An aspartate, carrying its charge on a strand beside a leucine and an isoleucine, was the most distinctive residue of the site on the target, an archaeal SAM domain-containing protein. Every structure and binding outcome described here was computed, not measured.

The target sequence was: MSYEILWDDKVRDFLRKIHKDESRRIIKKVNSIVDDPRHYLETLVDIRSYKLRIGDFLALIDIDDLKKSISVVLIGHRKEIYKYIQRSGFNKK

The starting minibinder was: MTLEEQRKANLFFILMGAEIKIKHYKRKGDKESIAEVVKVDKEAALAQGGDPKDVEEFFSKVLSEPQ

Modelled complex:
Amino acid sequence: MSYEILWDDKVRDFLRKIHKDESRRIIKKVNSIVDDPRHYLETLVDIRSYKLRIGDFLALIDIDDLKKSISVVLIGHRKEIYKYIQRSGFNKK
Amino acid sequence: MTLEEQRKANLFFILMGAEIKIKHYKRKGDKESIAEVVKVDKEAALAQGGDPKDVEEFFSKVLSEPQ
């Protein structure tokens, strides 16, 4: 049974702002993994999240096996994503 | 990353994932799924060392937000 894709609102906004060829490629790649997400995803070494690389972009994905959903939590260029994770340092507040 | 930093990152990811799911199920009117997400992901956040008061406040805020 395929996983349902859930998109964070800020991720939806990001996809609307970038070039449409890039957003189409990202949407196609995320759709392609719904039958077996863990087959296509890697864990990050230092944090519990899954990543999907789409060219120069990186999507961070949460998998919920109970609800059969994958949530696209963050997306951006790889350097920007790692900066965001480090800056959040996983805050504080 | 230190172990503490890893736990903090995992906590952030758990809470962001929970918010996405709760908003989705609110739009669908699926109260049972909302309750299940809250139960499961709150436990996961606490397991990563989340402060119980902060975790409760997070879920209370997300649950009270308009659709």
């Amino acid at each position: 049974m395929s996983y349902e894709i859930l998109w964070d609102d800020k991720v939806r906004d990001f996809l609307r702002k970038i070039h449409k060829d890039e957003s189409r490629r990202i949407i196609k790649k995320v759709n392609s993994i719904v039958d077996d997400p863990r087959h296509y995803l890697e864990t990050l070494v230092d944090i519990r999240s899954y990543k999907l690389r789409i060219g120069d972009f990186l999507a961070l994905i949460d998998i919920d096996d109970l609800k059969k959903s994958i949530s696209v939590v963050l997306i951006g260029h790889r350097k920007e994503i790692y900066k965001y994770i480090q800056r959040s340092g996983f805050n504080k507040k | 990353m230190t172990l503490e930093e890893q736990r903090k990152a995992n906590l952030f990811f758990i809470l962001m994932g929970a918010e996405i799911k709760i908003k989705h199920y609110k739009r669908k009117g699926d109260k049972e799924s909302i309750a299940e997400v809250v139960k499961v992901d709150k436990e996961a956040a606490l397991a990563q060392g989340g402060d119980p008061k902060d975790v409760e406040e997070f879920f209370s805020k997300v649950l009270s937000e308009p659709q």

That aspartate, target D62, lay against the binder's first helix, while the second helix reached target K67. The starting sequence served as the first working design.

The first step, F12Y/F13Y/K21Y, altered helix 1, where F12 rested on target Y84 and F90, F13 lay among target residues including S49, L60 and V73, and K21 formed salt bridges with target D62 and D64. The predicted interaction suffered, and the variant was dropped. It could not be placed reliably, so the loss of the lysine's charge was only a possible cause.

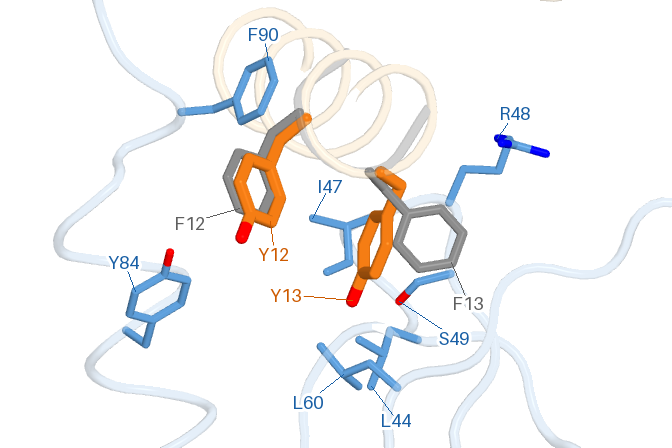
F12Y and F13Y overlaid on the earlier pose near target L60, Y84 and F90, with old side chains gray, new ones orange and target residues blue. The close-ups each come from a single predicted structure, whose polar contacts are dashed; some don't hold up in repeat predictions, and the text doesn't count them.

K8R replaced a helix 1 lysine that grazed target G89 and F90. The variant was predicted to perform on par with the working design and was set aside. The arginine only brushed target G89, as suited a peripheral position.

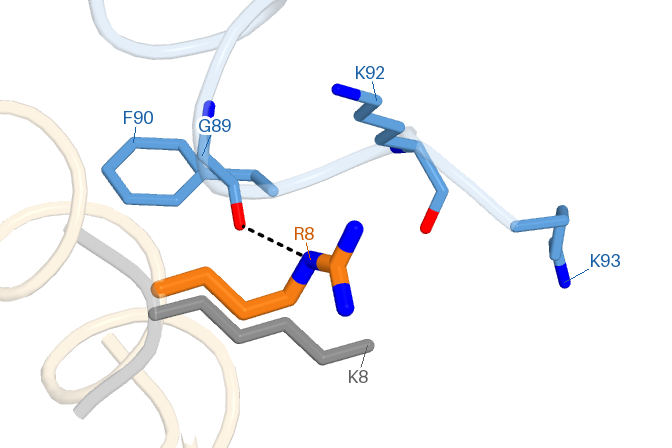
K8R near target G89 and F90.

Q6N shortened a helix 1 glutamine lying against target D46. Computed affinity did not appreciably change, and Q6 stayed. The binder adopted a different pose, in which asparagine hydrogen-bonded to target E42 and K51, apparently trading one set of contacts for a comparable one.

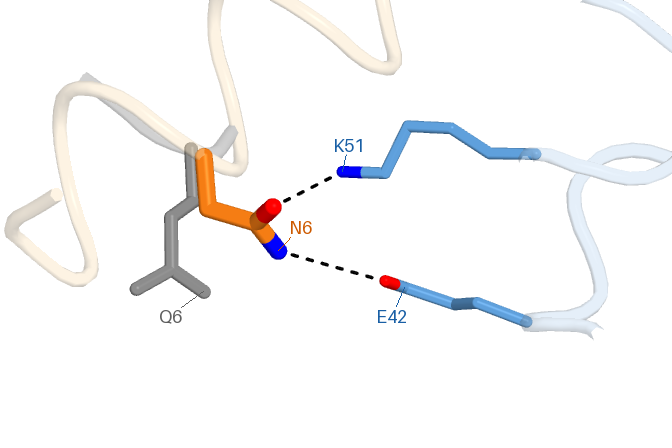
Q6N near target E42 and K51, with the old binder overlaid on the new pose.

K8R/F13Y combined the peripheral substitution with a hydroxyl on the ring that faced target S49, L60 and V73. Binding was expected to stay about the same, and neither was retained. R8 made no lasting contact, while Y13 lay against target L44, S49, Y50 and L60, suggesting room for a hydroxyl but no partner for it in this pose.

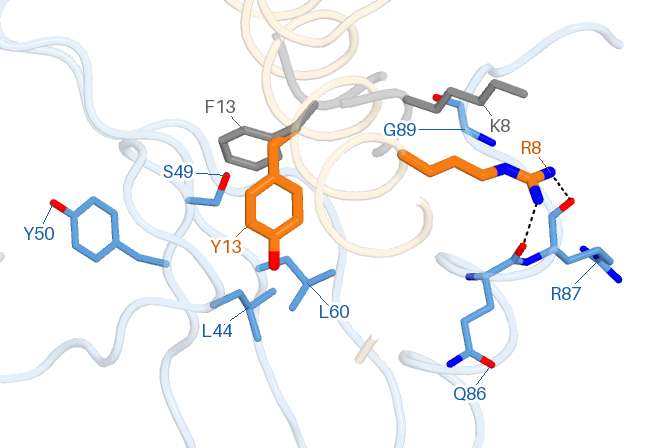
K8R and F13Y with target L44, S49, Y50, L60 and G89.

I20V/Q48R trimmed a helix 1 isoleucine that touched target L6, D8, S71 and V73, and replaced a helix 2 glutamine that had no regular partner. The change helped predicted binding, and the variant became the working design. V20 kept those contacts except target V73, and binder R48 formed a salt bridge with target D46. The charge pair may have contributed, although neither substitution was tested alone.

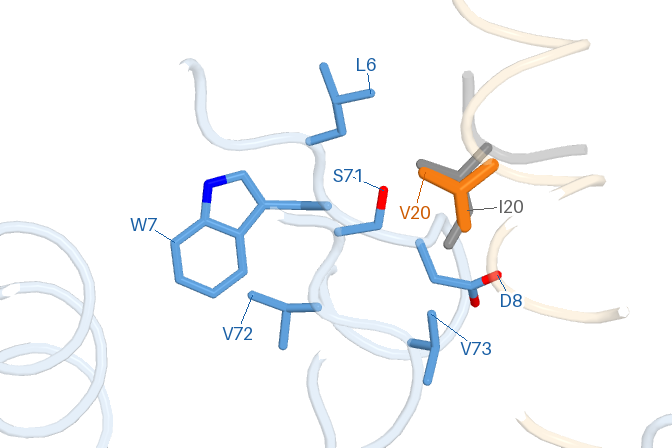
I20V against target L6, D8, S71 and V73.

M16Q put an amide in place of the helix 1 methionine resting on target V73. The modelled interaction was essentially unaffected, so M16 remained. Glutamine still reached that valine, probably because its length and flexibility resemble those of methionine.

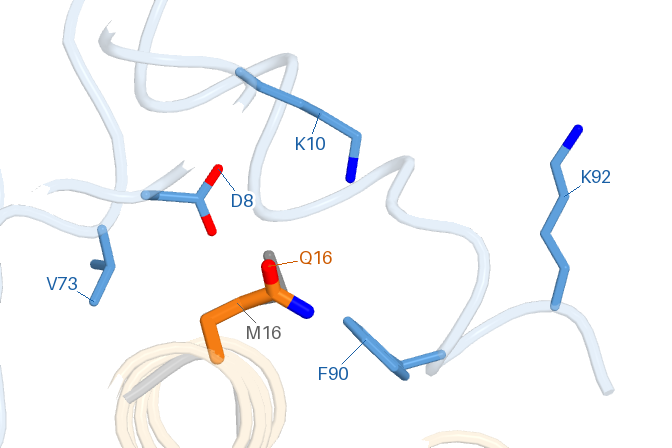
M16Q near target D8, K10 and V73.

M16E/E57K made the same neighbor of target V73 acidic and reversed a charge on helix 3 that had no target partner. In the prediction, the variant matched the working design, which stood. E16 still touched target V73 but approached the like charge of target D8, while K57 stayed unengaged. Any repulsion seemed small or offset.

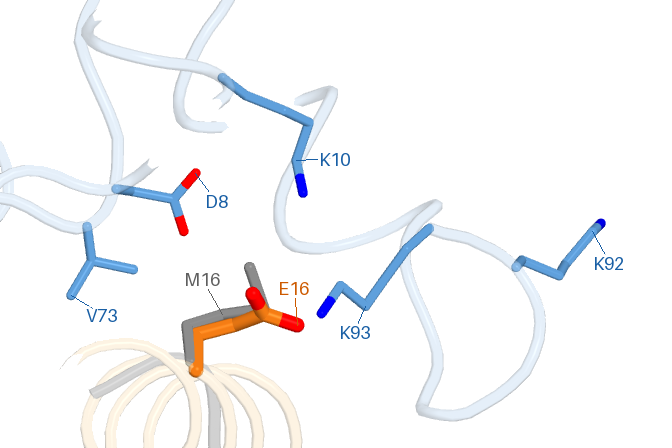
M16E near target D8, K10 and V73.

G17R/E19R placed arginines on helix 1, where glycine had skimmed target D62, S71 and V73 and glutamate had made no stable contact. The result was a gain in computed affinity, and both were carried forward. In a shifted pose, R17 formed a salt bridge with target D62 and hydrogen-bonded to the backbone of target I47. R19 paired with target D8, despite the nearby target K10. Long, basic side chains plausibly suited these acidic groups, which glycine could not pair with and glutamate would repel.

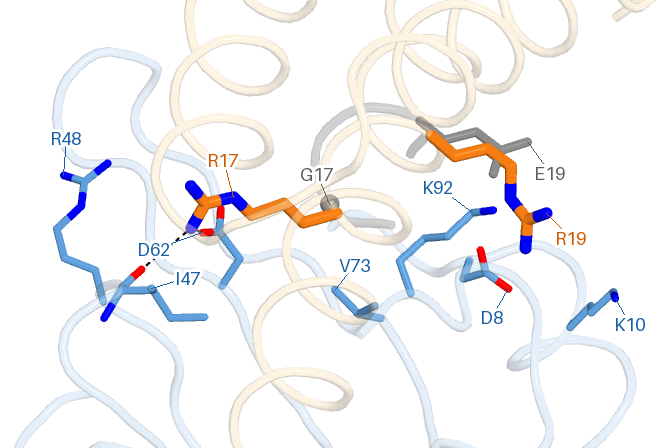
G17R and E19R with target D8, K10, I47 and D62.

Q6R/F12M/F13Y altered the early turns of helix 1. By then Q6 lacked a steady partner, F12 touched target L74, Y84, I85 and S88, and F13 lay among target I47, S49, L60, I61, D62 and V73. With these substitutions, binding was predicted to improve, and all entered the working design. The pose shifted again: R6 paired with target D46, M12 touched target G89, and Y13 hydrogen-bonded to target S49 and the backbone of target I61 and D62. The hydroxyl now had partners it had lacked in K8R/F13Y, suggesting that any benefit from it depended on the surrounding residues.

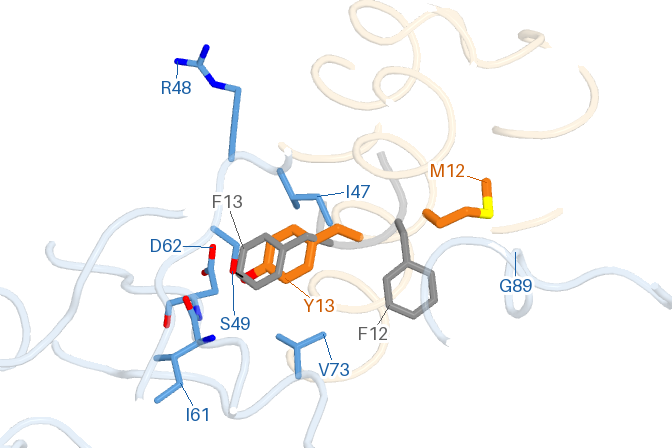
F12M and F13Y with target S49, I61, D62 and G89.

Y13K/M16K/V20Y replaced that tyrosine, the methionine on target V73 and L74, and the valine on target L6 and D8. The change severely hurt predicted binding and was discarded. No dependable pose emerged, but charges on a nonpolar patch and a bulky ring in place of valine were both plausible liabilities.

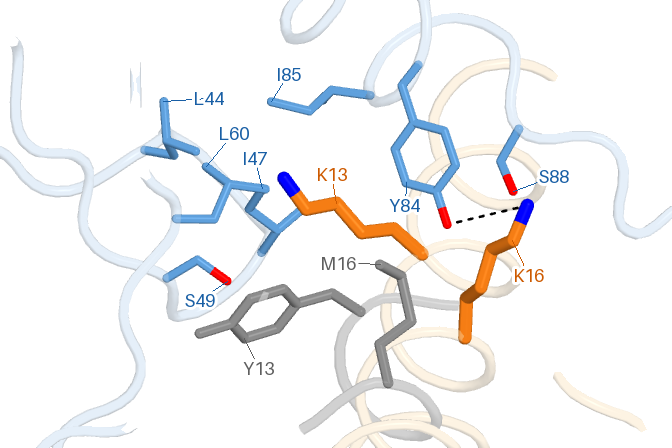
Y13K and M16K with target I47, S49 and L60.

M12F/Y13F/R17G restored starting residues where M12 touched target G89, Y13 made its hydrogen bonds and R17 paired with target D62. The modelled interaction suffered greatly, and the working design was kept. In a shifted pose, F12 lay on target L74 and S88, F13 lay on target L44, S49 and L60, and G17 scarcely reached the surface. Packing apparently could not replace the lost hydrogen bonds and salt bridge.

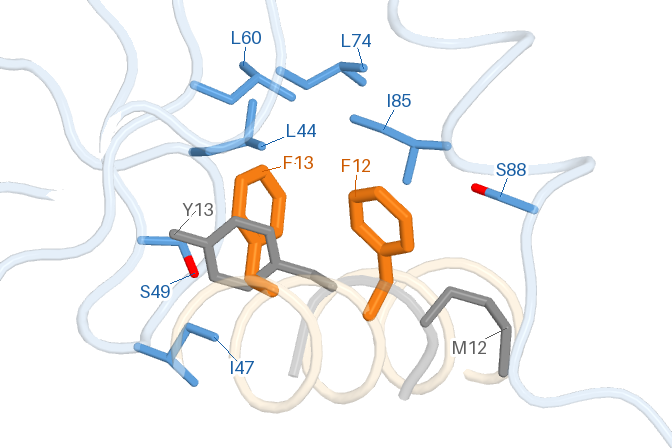
M12F and Y13F with target L44, S49, L60, L74 and S88.

S33E replaced the helix 2 serine that hydrogen-bonded to target K67. The variant was predicted to perform far worse than the working design, so serine stayed. Glutamate lay against that lysine and formed a salt bridge with it; the contacts did not explain the loss.

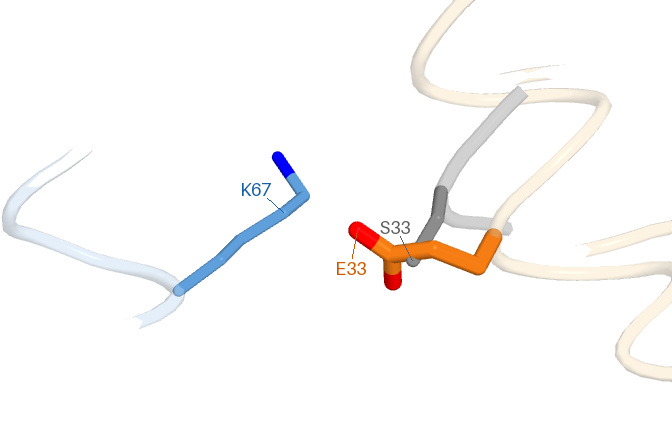
S33E beside target K67.

R6Q reverted the helix 1 arginine paired with target D46. There was no real change in computed affinity, and R6 was retained. Glutamine still touched the aspartate, implying that this salt bridge added little.

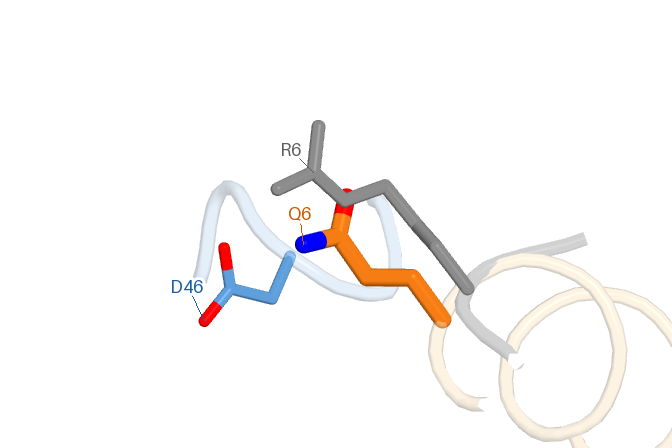
R6Q beside target D46.

K26A removed a helix 1 lysine with no persistent target contact. Binding was expected to improve, and the substitution joined the working design. Alanine made no contact either, although binder V20 gained one with target S71 and binder Y13 lost one with target I47. The effect was presumably indirect, and the contacts left it unexplained.

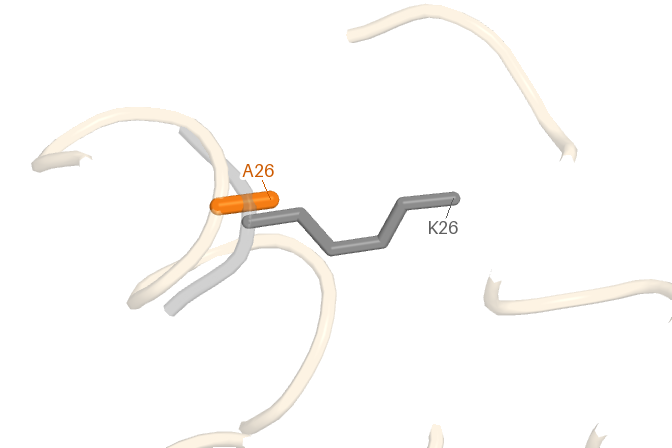
K26A, with no target residue close enough to be drawn.

K8R was then applied to this design, in which K8 had no regular partner. The change was neutral for predicted binding and was not adopted. Arginine merely grazed target Q86, again consistent with a position at the rim.

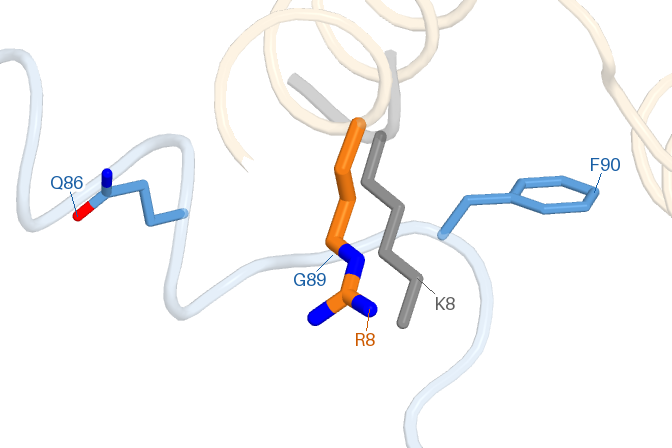
K8R near target Q86, G89 and F90.

K8R/M16L/R48Q joined that substitution to changes at M16, which rested on target V73 and L74, and at binder R48, which now lay near the target's own R48. The predicted interaction suffered heavily, and the variant was dropped. R8 brushed target S88, L16 kept target V73 but lost target L74, and Q48 made no lasting contact. Since K8R alone had been neutral, the branched leucine or the loss of binder R48 was the likelier cause, even though the latter removed an apparent repulsion.

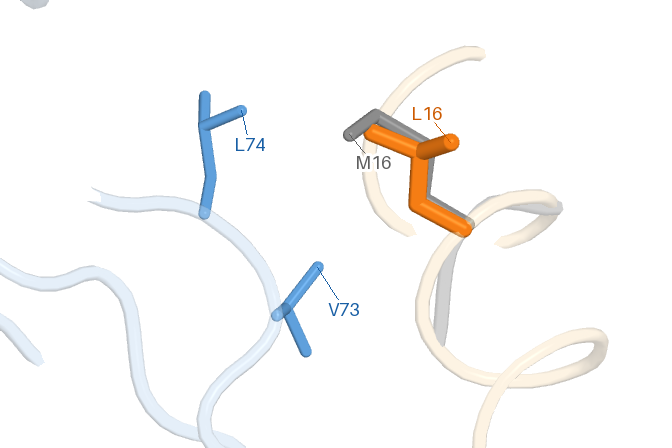
M16L against target V73 and L74.

The best design was therefore the one reached with K26A. It carried Q6R/F12M/F13Y/G17R/E19R/I20V/K26A/Q48R, had a confidently modelled interface, and was predicted to bind far better than the starting minibinder.

Its sequence was: MTLEERRKANLMYILMRARVKIKHYARKGDKESIAEVVKVDKEAALARGGDPKDVEEFFSKVLSEPQ

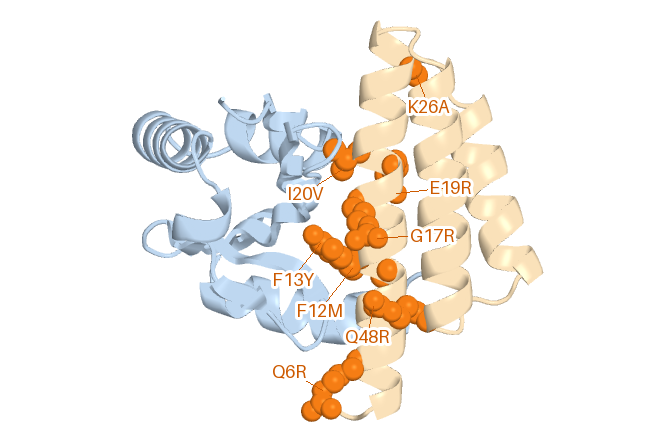
The whole final complex, with the target pale blue, the binder pale orange and the side chains that differ from the start as orange spheres.

The predictions favored a binder whose first helix combined a nonpolar center with basic side chains facing the target's acids. At the center, a tyrosine at binder position 13 lay on target L60 and V73 while hydrogen-bonding to target S49 and the nearby backbone. A flexible, unbranched side chain at position 16 covered target V73, and a compact valine at position 20 met target L6. Binder R17 and K21 paired with target D62, and the lysine also with target D64. Arginines at binder positions 19 and 48 accompanied predicted gains, though their separate roles remained uncertain, and alanine was preferred to lysine at position 26. Positions 6 and 8 tolerated the substitutions tried there alone.

The predictions disfavored glutamate in place of binder S33, lysines at positions 13 and 16 combined with a bulky residue at 20, and the variant lacking both Y13 and R17. They also disfavored the combinations that removed K21 or paired L16 with the loss of binder R48. An added salt bridge did not by itself ensure better predicted binding.